User: How does this 74-residue minibinder sit on its target, an archaeal SCP2 domain-containing protein?

Target: MDEVSDFLAAARRAESNPSEENILAMVAGLSPFSPPGLEWGIELSSVAGSSYILEDGRLLLVRVSRDEFGPFMQTSVSQIGLESLPPQVLKSLADVKVFLGKVSSHLKLWLERAPKDHPKIDLIQRLVQALEEDFLNQKI

Starting binder: SNGLPLELELPSIGASIEVTVYANGDSDLNVPPRSIPNISEDEVERVLLARLREHRVPDPEYVVRNVLRALRRL

The two are predicted to dock like this:
């Protein structure tokens, strides 16, 4: 089974019909291509002290808050399931070509800076090539 | 549900931060606000990595990355 082909099919369905179900399937298909690294997660949304980030095949929720009864700033990072994505995050991705254009640019930057022997280089390079040639350029 | 609480002594600022690490790699941080601008990410990485290895936490580099991500949101 080819991860790039599966993702592109999900992305095309989401572009044609940006329902929450189709956008969620696109995000699920994108997750395996998310690179590891502190600066390299694919940000899905940042809302009111919360960020939803795909990194190295994981969906992370980053939250910042102040402890109501103490003198500390609190932050947390939690791995969550895709079913926990709020509808407003999914709706923010409804302009699929804009989102995937940003994803492509982000991944190209990662490819320029990643160690040459990184195990995800071939996978991510194939995704970027497919996005640029087959999805994004056909709509310009 | 129960995490491993770690007090990270940071000599460069003369203060500590508290990190709780969970079995799945999740983390919680409690940081005094006055310490935030002085925290060195390099020092946190070194100190935390040593403590995680000492406690044999799985995938300590992943946990360190998440803690640094959390620090940057402060």

Advisor: The binder's third strand pairs with a target strand, with backbone hydrogen bonds from binder Ser27, Leu29 and Val31 to target Val77, Thr75 and Met73. Its third helix lies across target Leu38, Glu55 and Val62. Every structure here, like every gain, loss or tie, is computed rather than measured. Each variant is compared with the parent, the best design so far.

User: What happens on swapping binder leucine 74 to isoleucine?

Advisor: Leu74, at the binder's tip, rests on target Met73 and Thr75. The variant ranks worse. Isoleucine touches the same pair, so the contacts leave the drop unexplained.

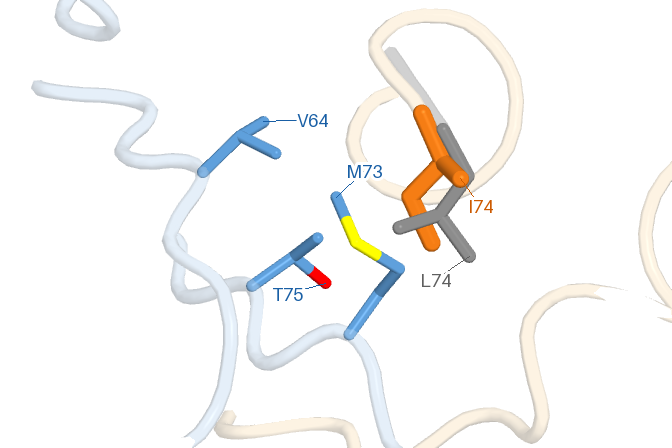
Leucine 74 to isoleucine, with the old side chain gray, the new one orange, and target Val64, Met73 and Thr75 blue. Dashes in these pictures mark polar contacts in a single prediction; a bond that most other predictions lack is treated as absent in the text.

User: And serine 27 to phenylalanine?

Advisor: Binder Ser27 pairs with target Val77 through its backbone. Predicted binding is greatly reduced. The variant has no reliable placement on the target, so it is only a guess that the ring is too bulky for the paired strands.

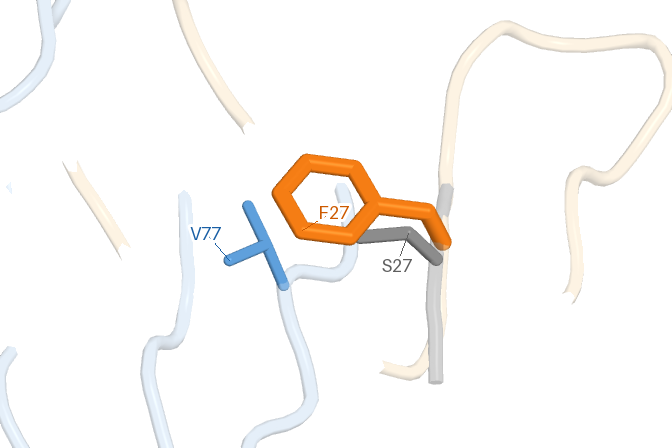
Serine 27 to phenylalanine, beside target Val77.

User: What about alanine 70 to threonine?

Advisor: Ala70, in the binder's third helix, just grazes target Thr75 and Val77. Computed binding goes down sharply. The complex cannot be modelled with confidence; perhaps a branched side chain lacks room between helix and strand.

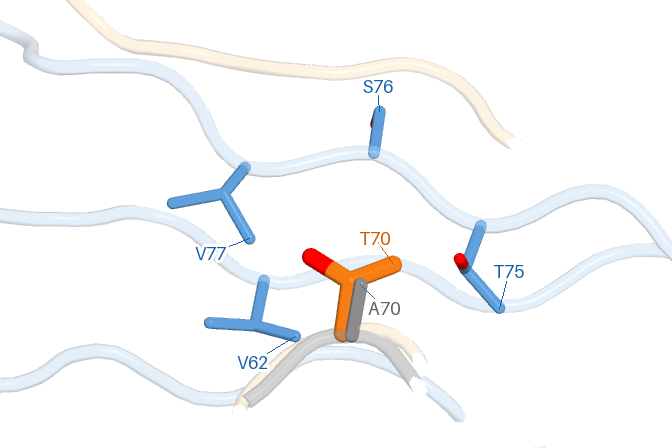
Alanine 70 to threonine, overlaid on the parent's pose, with target Val62, Thr75, Ser76 and Val77.

User: How does arginine 69 to phenylalanine fare?

Advisor: On that same helix, Arg69 forms a salt bridge with target Glu55, hydrogen-bonds to the Gly37 backbone and touches Val62. Predicted binding is essentially unchanged, and the swap is not kept. The ring lies against target Leu38, Glu39, Ile53 and Val62, while binder Arg65, Leu68 and Arg72 lose touch with Leu38. New packing may roughly offset the lost interactions.

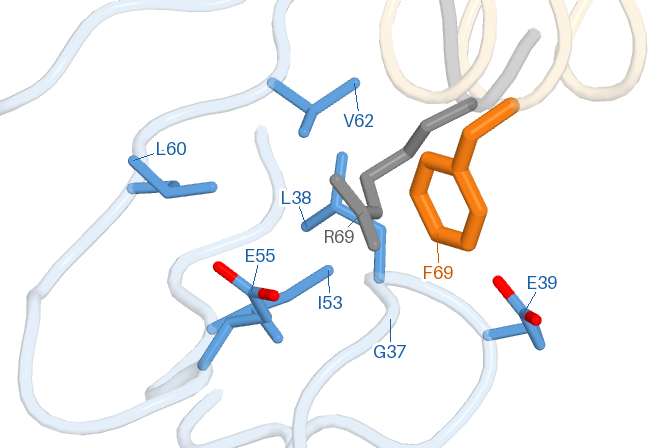
Arginine 69 to phenylalanine, among target Gly37, Leu38, Glu39, Ile53, Glu55 and Val62.

User: What does asparagine 30 to arginine do?

Advisor: Asn30, on the binder's pairing strand, leans on target Phe72 and hydrogen-bonds to Gln74. This variant ranks better and becomes the parent. Arginine still touches both residues and adds a salt bridge with target Asp67, while binder Ala70 settles against Thr75. The likely benefit is a positive side chain long enough to reach that acidic loop residue.

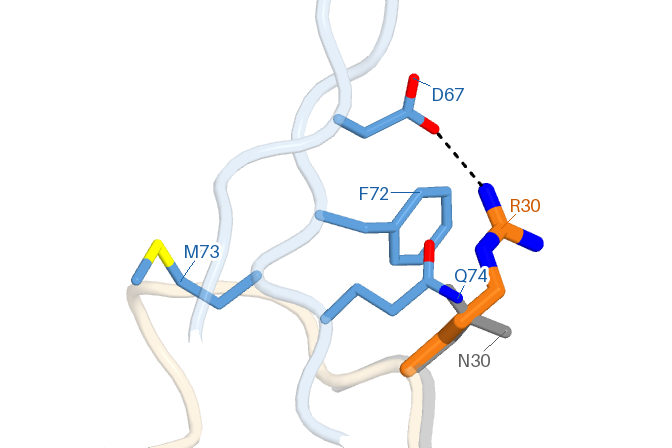
Asparagine 30 to arginine, with target Asp67, Phe72 and Gln74.

User: And arginine 65 to lysine?

Advisor: From the binder's third helix, Arg65 contacts target Gly37 and Leu38 and forms a salt bridge with Glu55, close to the like-charged Arg58. The variant is predicted to bind far worse. Lysine retains only the Leu38 contact. Positive charge alone seems insufficient, probably because meeting Glu55 takes arginine's reach and broad charged tip.

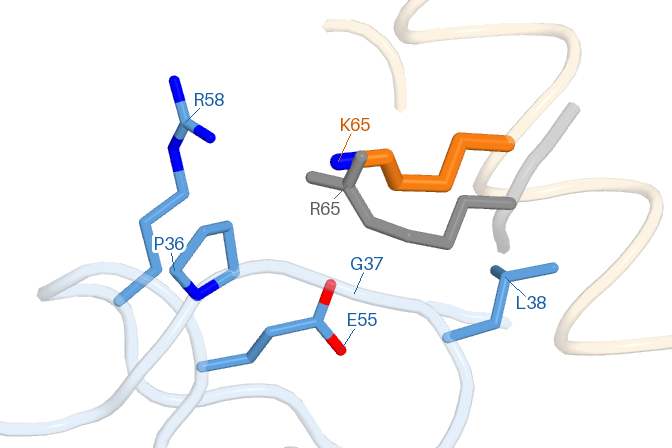
Arginine 65 to lysine, near target Gly37, Leu38, Glu55 and Arg58.

User: What about serine 27 to tryptophan?

Advisor: The binder's serine offers just its backbone pairing with target Val77. With tryptophan, the design ranks far worse. The pairing survives and the ring presses on Val77, but binder Leu29 leaves target Thr75, and binder Arg65 leaves Gly37 and Leu38. Although new hydrogen bonds appear elsewhere, the large ring may push the interface into a poorer fit.

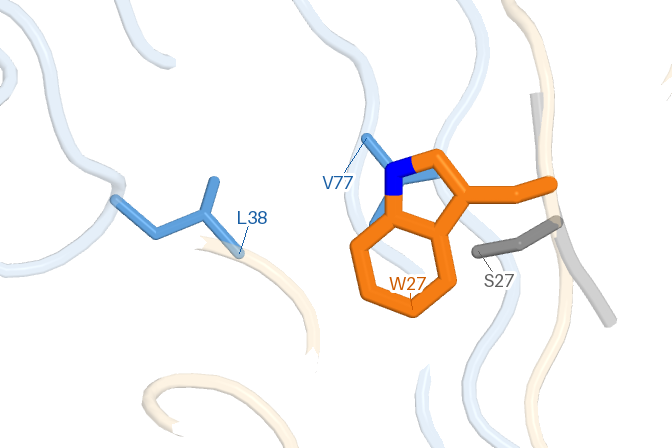
Serine 27 to tryptophan, with target Leu38 and Val77.

User: How about asparagine 66 to valine?

Advisor: Asn66 sits in the binder's third helix, against target Val77. The swap is computed to be strongly unfavorable. No trustworthy pose emerges, so contacts cannot explain it. Valine branches close to the backbone and generally suits helices poorly, which might contribute.

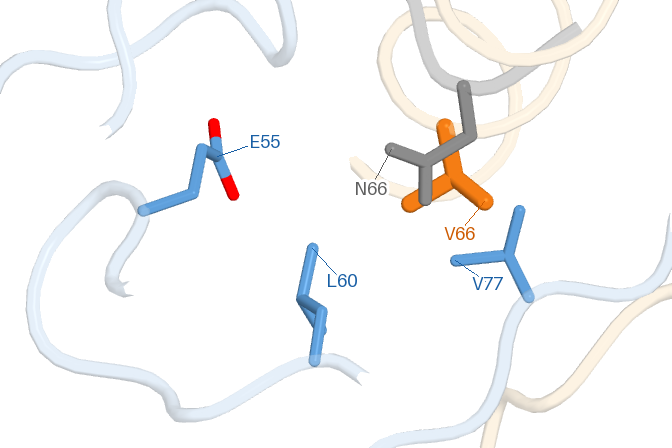
Asparagine 66 to valine, near target Glu55, Leu60 and Val77.

User: What does serine 27 to phenylalanine do now that the parent carries Arg30?

Advisor: Binder Ser27 still pairs with target Val77 in this parent. Again, predicted binding is greatly reduced. This time there is a pose to inspect: the ring touches Val77, and binder Tyr62 gains hydrogen bonds to target Glu55 and Arg58, but binder Arg65 loses both its Glu55 salt bridge and its Leu38 contact. As with tryptophan, bulk here appears to disturb the helix's contacts.

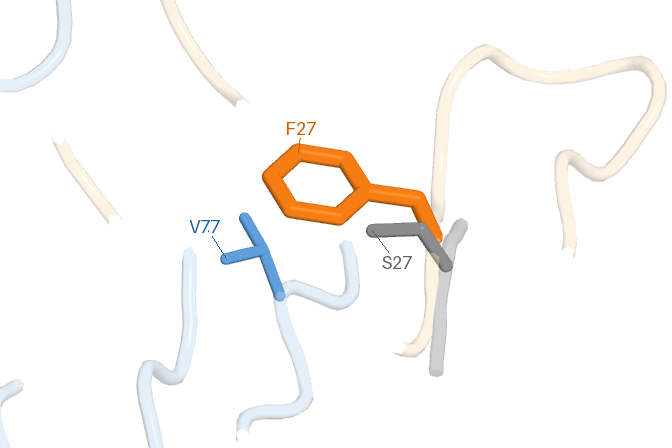
Serine 27 to phenylalanine, next to target Val77.

User: And aspartate 26 to threonine?

Advisor: Asp26, on the binder's pairing strand, touches target Ser78 and hydrogen-bonds to the backbone of Gln79. Computed binding goes down. Threonine keeps the Ser78 contact but lacks the hydrogen bond, which may be part of the cost.

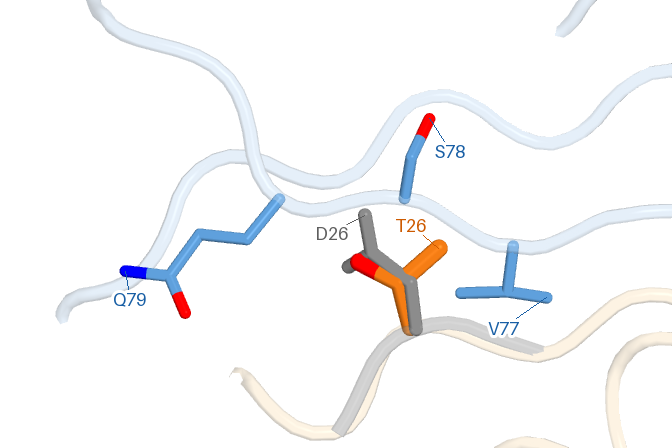
Aspartate 26 to threonine, with target Val77, Ser78 and Gln79.

User: What about aspartate 26 to glutamate?

Advisor: The starting point is again the binder's aspartate against target Ser78 and Gln79. This variant ranks far worse. Glutamate preserves the charge and both interactions, so the contacts do not account for the loss. Taken together, the two swaps suggest that aspartate's exact length and geometry matter.

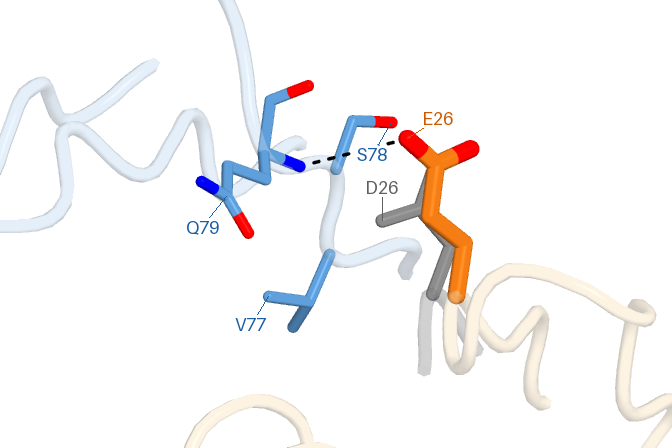
Aspartate 26 to glutamate, alongside target Val77, Ser78 and Gln79.

User: How does arginine 65 to serine fare?

Advisor: Binder Arg65 spans target Gly37, Leu38 and Glu55. Computed binding falls steeply. Serine only brushes Leu38, and is presumably too short to replace the packing, with no charge for the salt bridge.

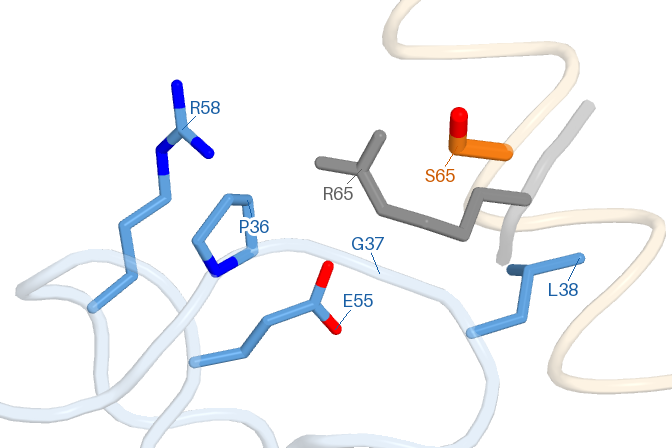
Arginine 65 to serine, with target Gly37, Leu38, Glu55 and Arg58.

User: What happens with proline 33 to methionine?

Advisor: Pro33, in the binder's first helix just past the pairing strand, rests on target Pro71, Phe72 and Met73. Predicted binding is improved, and Met33 joins Arg30 in the parent. Methionine keeps those contacts, reaches target Arg66 and adds a backbone hydrogen bond with Pro71, although binder Leu29 and Ala70 ease away from Thr75. Proline has no backbone amide hydrogen to donate, so the gain plausibly comes from supplying one, along with a longer side chain.

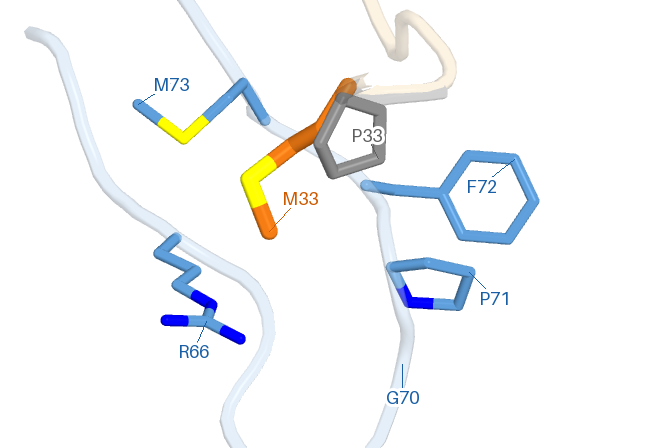
Proline 33 to methionine, among target Arg66, Pro71, Phe72 and Met73.

User: And alanine 70 to tyrosine?

Advisor: In this parent, binder Ala70 makes only glancing contact with target Thr75 and Val77. The variant is predicted to bind much worse. As with threonine, its position on the target is uncertain. Both results suggest a tight gap, so light contact need not mean spare room.

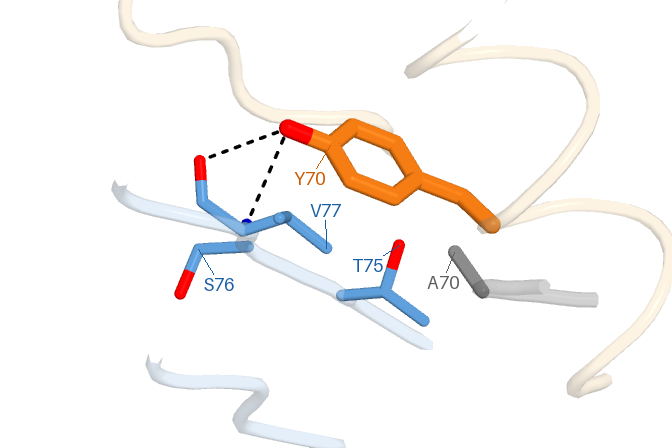
Alanine 70 to tyrosine, near target Thr75, Ser76 and Val77.

User: What about leucine 68 to arginine?

Advisor: Leu68, on the binder's third helix, touches target Leu38. The variant ranks about level with the parent, so leucine stays. Arginine also touches Leu38, and its hydrocarbon stretch may be all this contact needs.

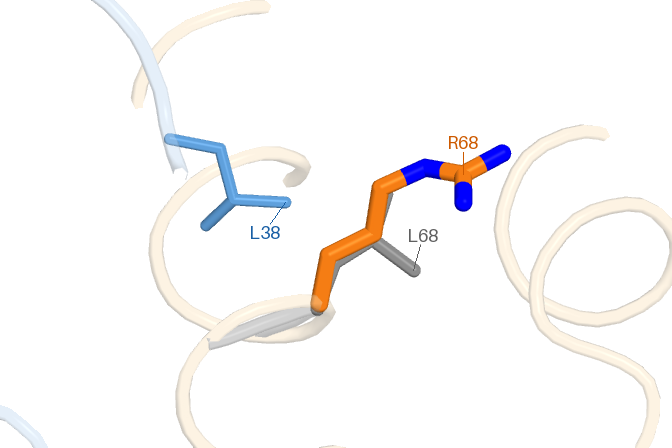
Leucine 68 to arginine, beside target Leu38.

User: How about arginine 65 to tyrosine?

Advisor: Binder Arg65 lies on target Gly37 and Leu38 and pairs its charge with Glu55. The swap is computed to be highly unfavorable. Tyrosine contacts all three, hydrogen-bonding to Glu55 and to the backbone of the other two, while binder Arg69 loses its Leu38 contact. Lysine, serine and tyrosine all lack the Glu55 salt bridge, which suggests that it matters and that neutral hydrogen bonds cannot replace it.

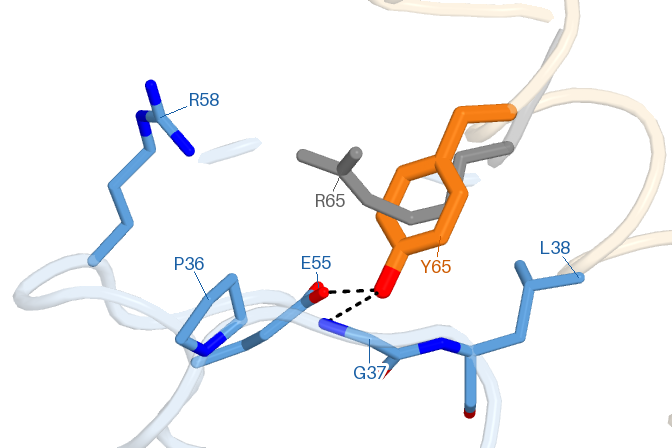
Arginine 65 to tyrosine, among target Gly37, Leu38, Glu55 and Arg58.

User: And serine 27 to valine?

Advisor: Binder Ser27 meets target Val77 backbone to backbone. Computed binding goes up sharply, and the swap is kept. Valine preserves the pairing and nestles against Val77. Binder Leu29 regains target Thr75, binder Arg69 reaches Val77, and the backbone of binder Ala70 hydrogen-bonds to Thr75. Valine favors strands, and it probably adds hydrophobic contact without the crowding of an aromatic ring.

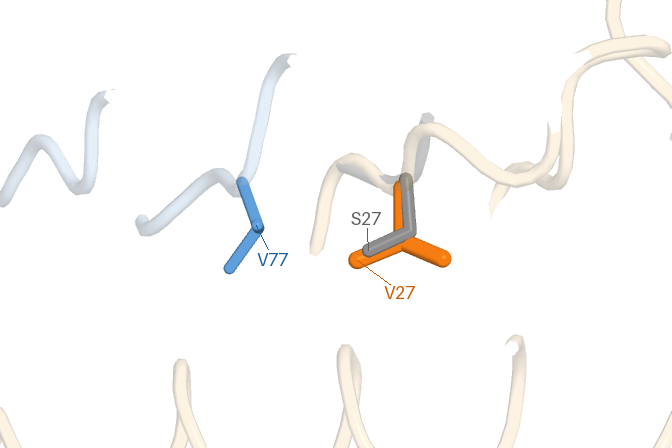
Serine 27 to valine, with target Val77.

User: Which design ranks best overall?

Advisor: The one combining serine 27 to valine, asparagine 30 to arginine and proline 33 to methionine. It is predicted to bind far better than the start, with a confidently modelled interface.

Its sequence: SNGLPLELELPSIGASIEVTVYANGDVDLRVPMRSIPNISEDEVERVLLARLREHRVPDPEYVVRNVLRALRRL

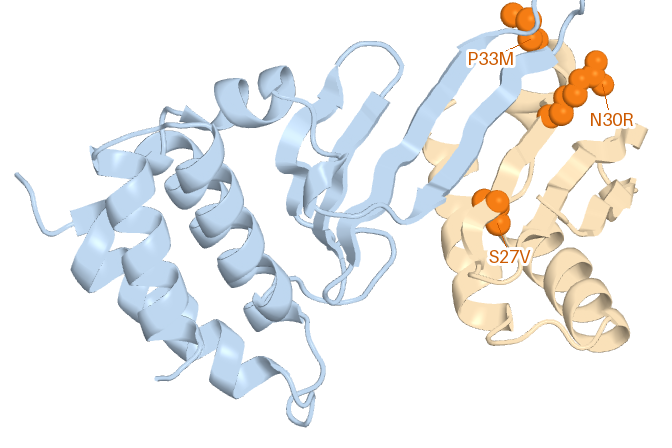
The whole final complex, with the target pale blue, the binder pale orange, and binder Val27, Arg30 and Met33 side chains as orange spheres.

User: So what does this target want from a binder?

Advisor: The predictions favor a strand that pairs with target Met73, Thr75 and Val77 through binder positions 31, 29 and 27. Along it and just beyond, they prefer aspartate at 26 for the target's Gln79 backbone, compact hydrophobic valine at 27 against Val77, arginine at 30 to reach Asp67, and methionine at 33, whose backbone can bond to Pro71.

On the binder's third helix, they favor arginine at 65 for target Glu55, asparagine over valine at 66 and a small alanine at 70, followed by leucine over isoleucine at the tip. Positions 68 and 69 look more tolerant, accepting arginine and phenylalanine respectively. The predictions argue against aromatic rings at 27, larger side chains at 70, and assuming that a same-charge swap at 26 or 65 is harmless.